Q: The target is an aminoglycoside phosphotransferase, with this sequence: MSAVSAGASWHSRESPDMNAKMIHRQIHTILTLADFEYLSEVALLSRISQFGNLASGITCTVNSSSFTYRVNNLDFKIAFSDNVYWVARVPHVPMDLSQDREHATLMLSEIAAMRTLECHTPIPAPKVFDFDVSWTNPFGFPYILMEFKED

The starting minibinder is: SDLPYILAVKVVKQSQEVLGEVNDEITYKIIDRLKKAGKTDLAEELLESVKSDPEIYERLKARVYS

Backbone model:
Amino acid sequence: MSAVSAGASWHSRESPDMNAKMIHRQIHTILTLADFEYLSEVALLSRISQFGNLASGITCTVNSSSFTYRVNNLDFKIAFSDNVYWVARVPHVPMDLSQDREHATLMLSEIAAMRTLECHTPIPAPKVFDFDVSWTNPFGFPYILMEFKED
Amino acid sequence: SDLPYILAVKVVKQSQEVLGEVNDEITYKIIDRLKKAGKTDLAEELLESVKSDPEIYERLKARVYS
């Protein structure tokens, strides 16, 4: 069961507060059903459209075997060939489809809050580059593309 | 950069698309801020996004062009 994480390189310290069986099922579901090639494509297109002076031939990869999990989401590292990194934040799969509207509301509220902090205070919040809160997008799950903070 | 304006429009559009919700007052305030920032194309995009609800569309259009 623990091997279901399939090459996960690390886990968040907040994990002990979560149901381990729930976490394994949610991770397995996302790793099995999500289209990580689509995610890399949308990240690349989003970056090209926002930062128009990129060298031609830049590529983007997402290693689905390397992620961090937290109480409410998984974070996947997005790597561009010019050594820039983003994060895709993906919420845990709801156990009941009636919760998908609640998750979308929470994600939109989180995105709005991050933008308010960015625009109105010096408090650092991760920059949001793109998102899709629908469950019908080609990735297969809601996601937020945001700034990767180096340690 | 235009990213903050683009994301603001996307938040409103995904609220409509995913949650089925249109908030007249918030949508108007964002349209107004876009126009004041010179982002007329984004303001028109947002106004046209509510065209499928004619009552809301006509109310917002009237406020925007009053």

A: All structures and binding effects discussed here are computed, and none is measured.

Q: The first step is Q14W in the binder. What does that replacement do?

A: Q14 rests against target F131, D132 and V133, hydrogen bonding to D132 and the backbone of V133. Tryptophan comes out far behind in the prediction, with no reliable placement on the target. Its bulky ring probably cannot reproduce the bonds of the glutamine amide. The starting sequence remains the working design.

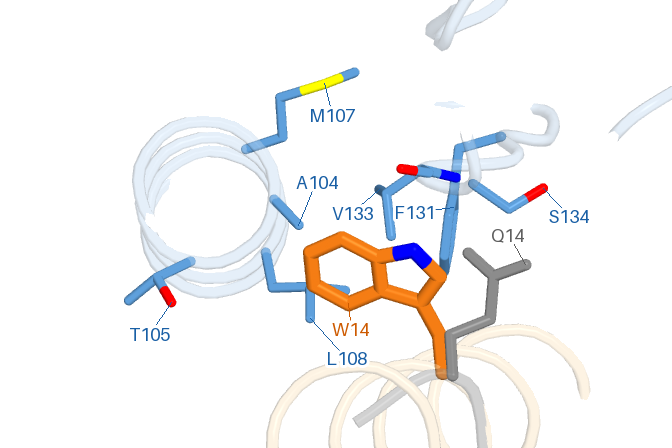
Q14W overlaid on the earlier pose near target L108, F131 and V133, with the old side chain gray, the new one orange and target residues blue. These views use one predicted model apiece and draw its polar contacts as dashes; the text counts only contacts that most of the models share.

Q: What about Q14H?

A: The same amide contacts are at stake, and histidine is predicted to diminish binding sharply. The bound arrangement is again uncertain. Histidine can form hydrogen bonds, so the loss suggests that reach and geometry matter as well as polarity.

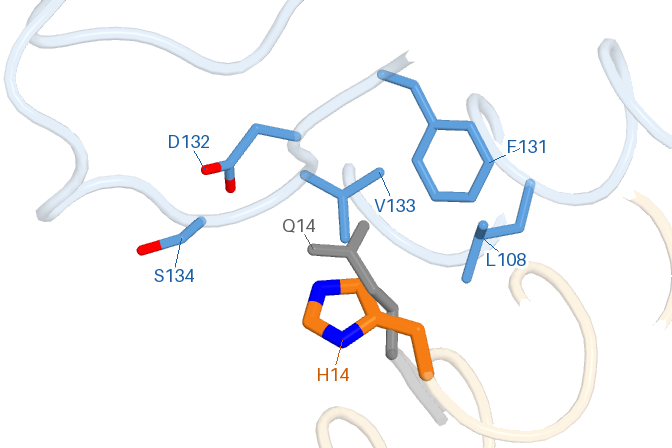
Q14H beside target F131, D132 and V133.

Q: How do L7F, V18R and L19W fare together?

A: Binder L7 lies against target V128 and F131, and binder V18 against target V133 and S134. Binder L19 touches target R101 and T105, with its backbone hydrogen bonded to that arginine. The combination falls far behind in the prediction and has no dependable pose. The larger side chains may crowd the interface, but their effects cannot be separated.

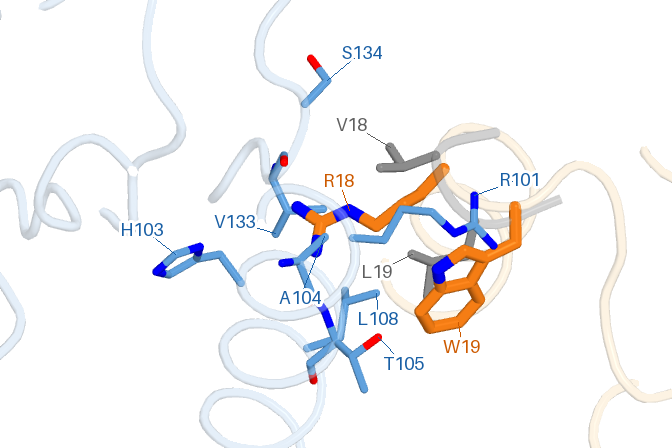
L19W and V18R overlaid on the earlier pose, near target R101, T105, V133 and S134.

Q: And V18L, L19Y and E21D?

A: Binder V18 and L19 have the contacts just described, while binder E21, in the following loop, only grazes target R101. This set is predicted to diminish binding. Binder L18 keeps target V133 but loses S134, and binder Y19 meets target R101 and A104 without the backbone hydrogen bond. Binder D21 makes no lasting contact. Any of these losses could contribute.

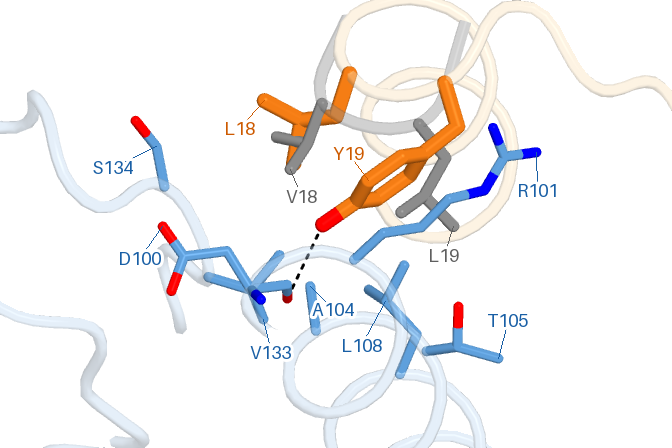
L19Y and V18L with target R101, A104, V133 and S134.

Q: What happens with Q14R?

A: This removes the glutamine bonded to target D132 and V133, and predicted binding drops steeply. No trustworthy pose emerges. Arginine might seem a natural partner for an aspartate, but it is longer than glutamine and its side chain only donates hydrogen bonds. The site appears to prefer the amide's size and bonding pattern.

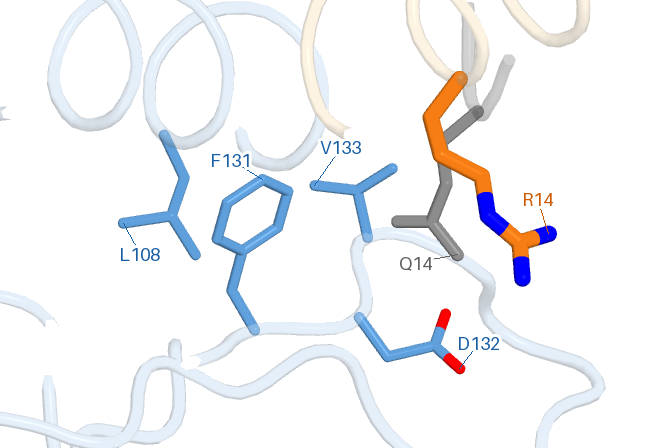
Q14R near target F131, D132 and V133.

Q: What does L19Q do alone?

A: The leucine sits against target R101 and T105, and glutamine comes out behind in the prediction. Binder Q19 holds no steady contact, binder V18 shifts from target V133 and S134 to R101 and A104, and binder Q14 stops packing against target D132. Leucine's nonpolar bulk may help seat this end of the first helix.

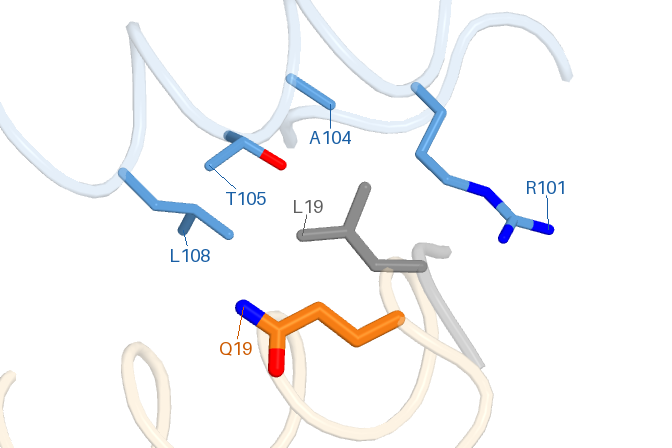
L19Q with target R101, A104 and T105.

Q: How about L7N?

A: The leucine touches target V128 and F131. Asparagine comes out about level in the prediction and is not kept. It still meets target F131 and adds a hydrogen bond to the V128 backbone, while binder V11 gains target L108 and I111. These gains may offset the loss of hydrophobic surface.

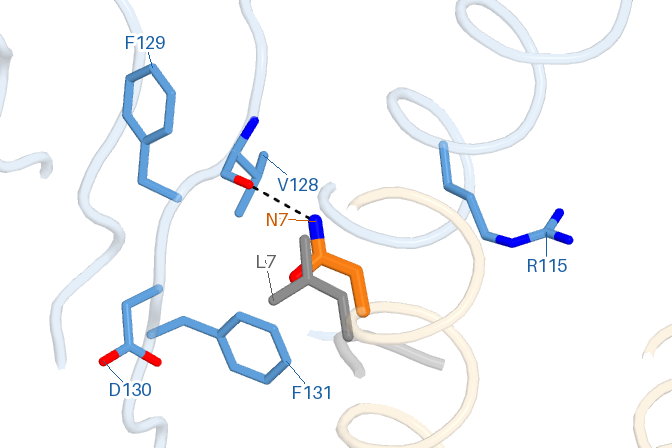
L7N beside target V128, F129 and F131.

Q: The next step combines L3E, V11I and V18Q. What follows?

A: Binder L3 contacts target Q50, K127 and F129, binder V11 contacts target F131, and binder V18 contacts target V133 and S134. The replacements are predicted to diminish binding greatly, leaving the pose unresolved. Added polarity at packing positions or extra bulk at binder position 11 could be responsible.

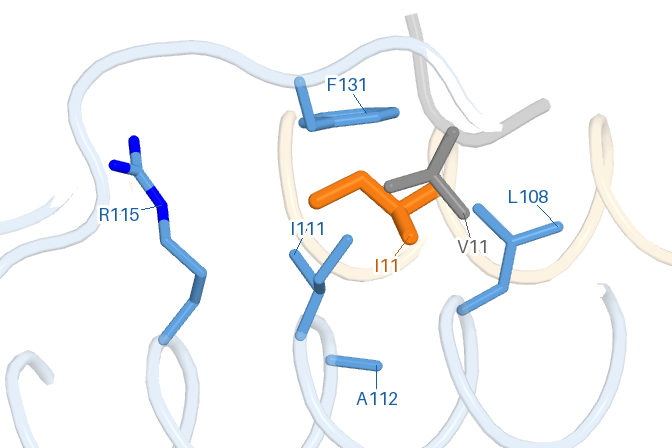
V11I among target L108, I111 and F131.

Q: And Q14E with V18L and L19K?

A: The original residues cover target F131 through S134, along with R101 and T105. This variant lands far behind in the prediction, without a credible bound arrangement. Glutamate lacks glutamine's side-chain hydrogen bond donor and could repel target D132, though the other replacements may share the blame.

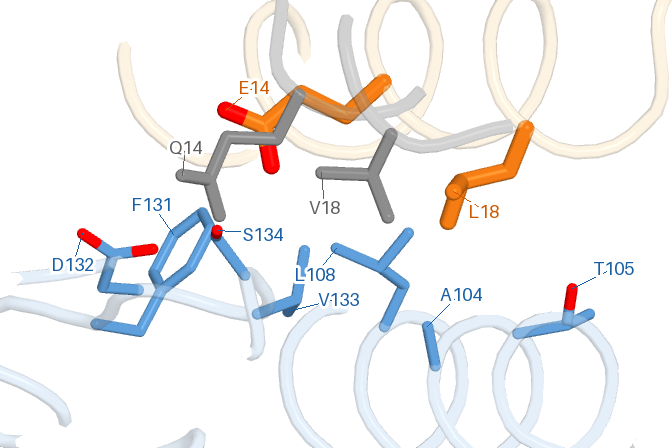
Q14E and V18L near target F131, D132, V133 and S134.

Q: What about L19S?

A: The leucine against target R101 and T105 is replaced again, and serine is predicted to diminish binding. Its placement is too uncertain to assign contacts. As with glutamine, a polar side chain seems a poor substitute for leucine's packing. The working design is still the starting sequence.

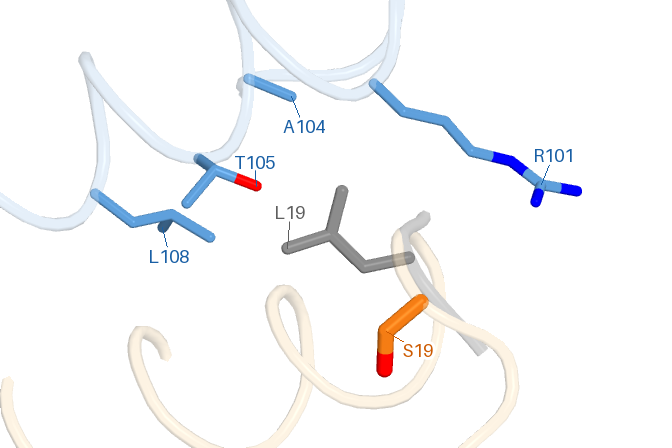
L19S with target R101, T105 and L108.

Q: How do S15A, V18E and R33M do together?

A: Binder S15 just brushes target L108, binder V18 lies on target V133 and S134, and R33, in the binder's second helix, has no stable contact. The set comes out ahead in the prediction and becomes the working design.

Binder E18 packs against and hydrogen bonds to target S134, and its backbone bonds to target R101. Binder M33 reaches target T116, while binder A15 still only brushes target L108. Binder L7 also gains target F129, and binder V11 gains target L108. Both the polar bonds and the wider packing may help, but no single replacement can be credited.

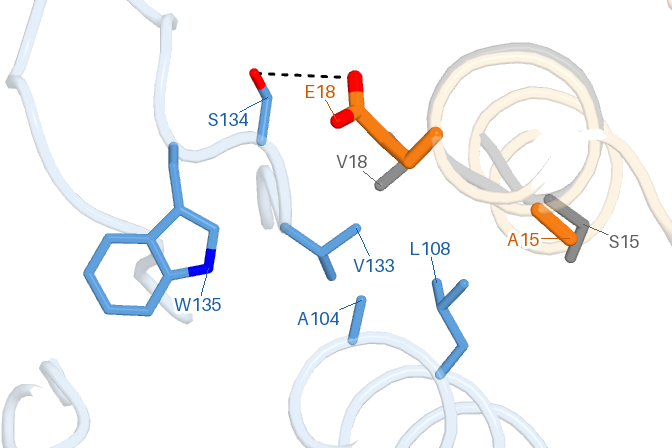
V18E and S15A near target L108, V133 and S134.

Q: From there, what does K29P do?

A: K29, also in the binder's second helix, has no persistent contact with the target. Proline is predicted to boost binding and joins the working design. It makes no steady contact either, so the contacts do not explain the gain. Proline restricts the backbone and often disrupts helices, so an effect on the binder's shape is possible.

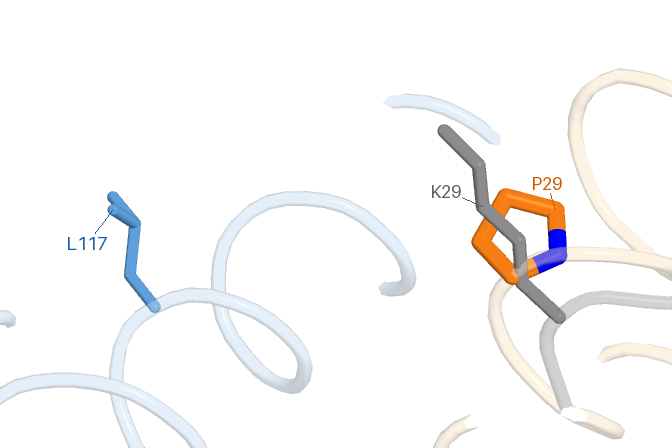
K29P with target L117.

Q: And A15M?

A: The alanine makes only glancing contact with target L108. Methionine comes out ahead in the prediction and is carried forward. It packs against that leucine, as binder Q14 now does too. A longer, flexible, nonpolar side chain probably fills space that alanine leaves open.

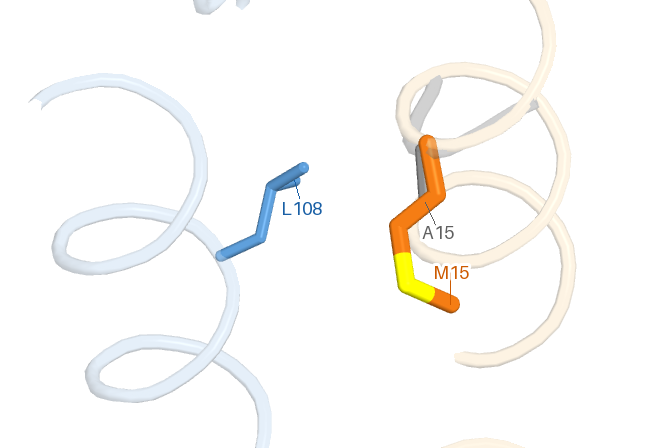
A15M beside target L108.

Q: What comes of A8G, G38K and R59K?

A: None of these binder residues, in the first helix, a loop and the fourth helix respectively, steadily touches the target. Predicted binding is essentially unchanged, and the working design stays as it is. Binder G8 grazes target R115, the lysines find no lasting partner, and binder Q14 loses target L108. These positions probably contribute little, although opposing effects could cancel.

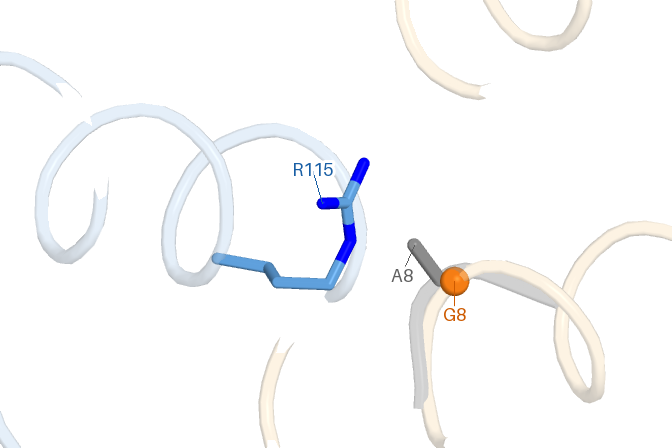
A8G near target R115.

Q: How does E18L compare?

A: In the current working design, the glutamate simply packs against target S134. Leucine comes out roughly even in the prediction, so glutamate stays. Binder L18 touches target V133 and S134, but binder Q14 loses its packing against target D132 and V133, which may balance the gain. A charge does not appear essential here.

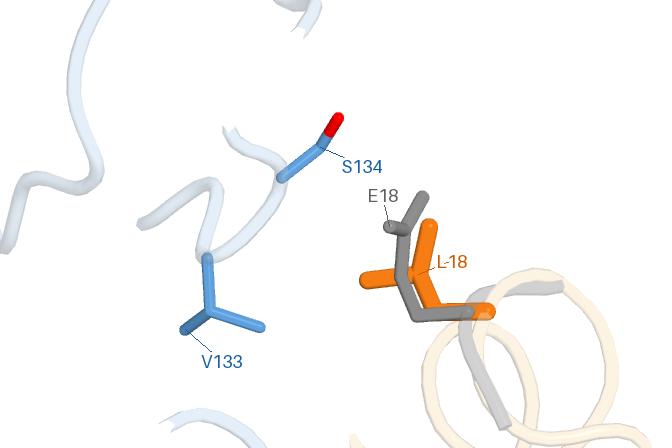
E18L with target V133 and S134.

Q: What about the charge reversal K36E?

A: This lysine in the binder's second helix has no regular target partner. The replacement leaves predicted binding about the same and is not adopted. The glutamate only skims target H120, probably too lightly to matter.

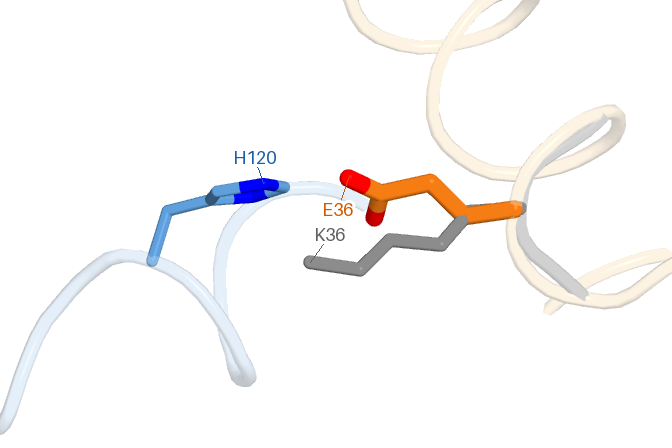
K36E near target H120.

Q: And P29G?

A: The proline makes no sustained target contact. Glycine comes out about level in the prediction, and proline is retained. Glycine also lacks a steady contact. Since such a flexible residue does as well, proline's rigidity is unlikely to explain the earlier gain. Removing the lysine or loosening the helix would fit both results, but neither is established.

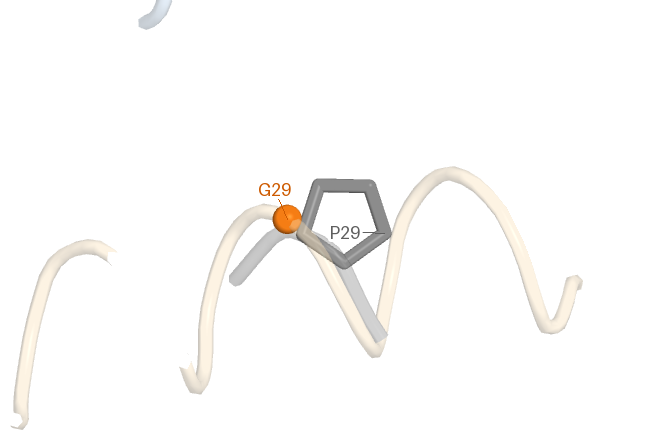
P29G, with no target residue close enough to be drawn.

Q: Which design is best overall?

A: The working design carrying S15M, V18E, K29P and R33M comes out far ahead of the start in the prediction, with a confidently modelled interface. Its sequence is: SDLPYILAVKVVKQMQEELGEVNDEITYPIIDMLKKAGKTDLAEELLESVKSDPEIYERLKARVYS

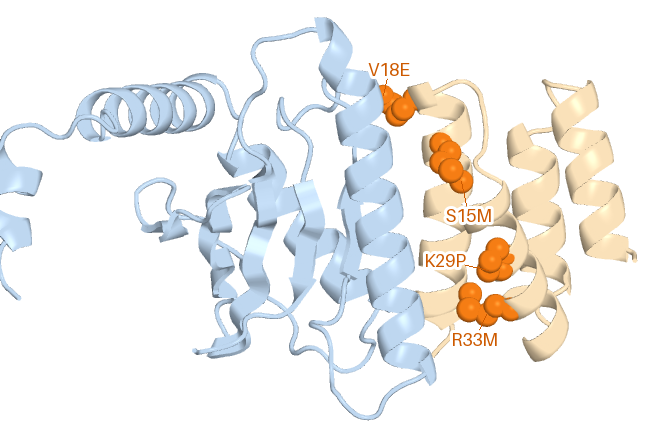
The whole final complex, with the target pale blue, the binder pale orange and side chains that differ from the start as orange spheres.

Q: What does this target want from a binder?

A: The predictions favor a helix lying along target V128 through S134, with glutamine at binder position 14 bonding to target D132 and the V133 backbone. Binder K10, never varied, adds a salt bridge to target D130 and a hydrogen bond to the F131 backbone.

Around that polar center, they favor mostly nonpolar packing: binder L3 on target Q50 and F129, binder L7 on target V128, F129 and F131, and binder V11 on target L108, I111 and F131. Methionine suits binder position 15, where it reaches target L108, and leucine suits position 19, against target R101. There is some latitude, since binder position 7 tolerates asparagine and position 18 takes glutamate or leucine.

Beyond that helix, binder E21 forms a salt bridge with target R101, and binder I26 and M33 meet target S109 and C119 respectively, though their separate contributions are unknown. Proline or glycine is favored over lysine at binder position 29.

The predictions argue most strongly against tryptophan, histidine or arginine in place of binder Q14, and also against polar glutamine or serine in place of binder L19.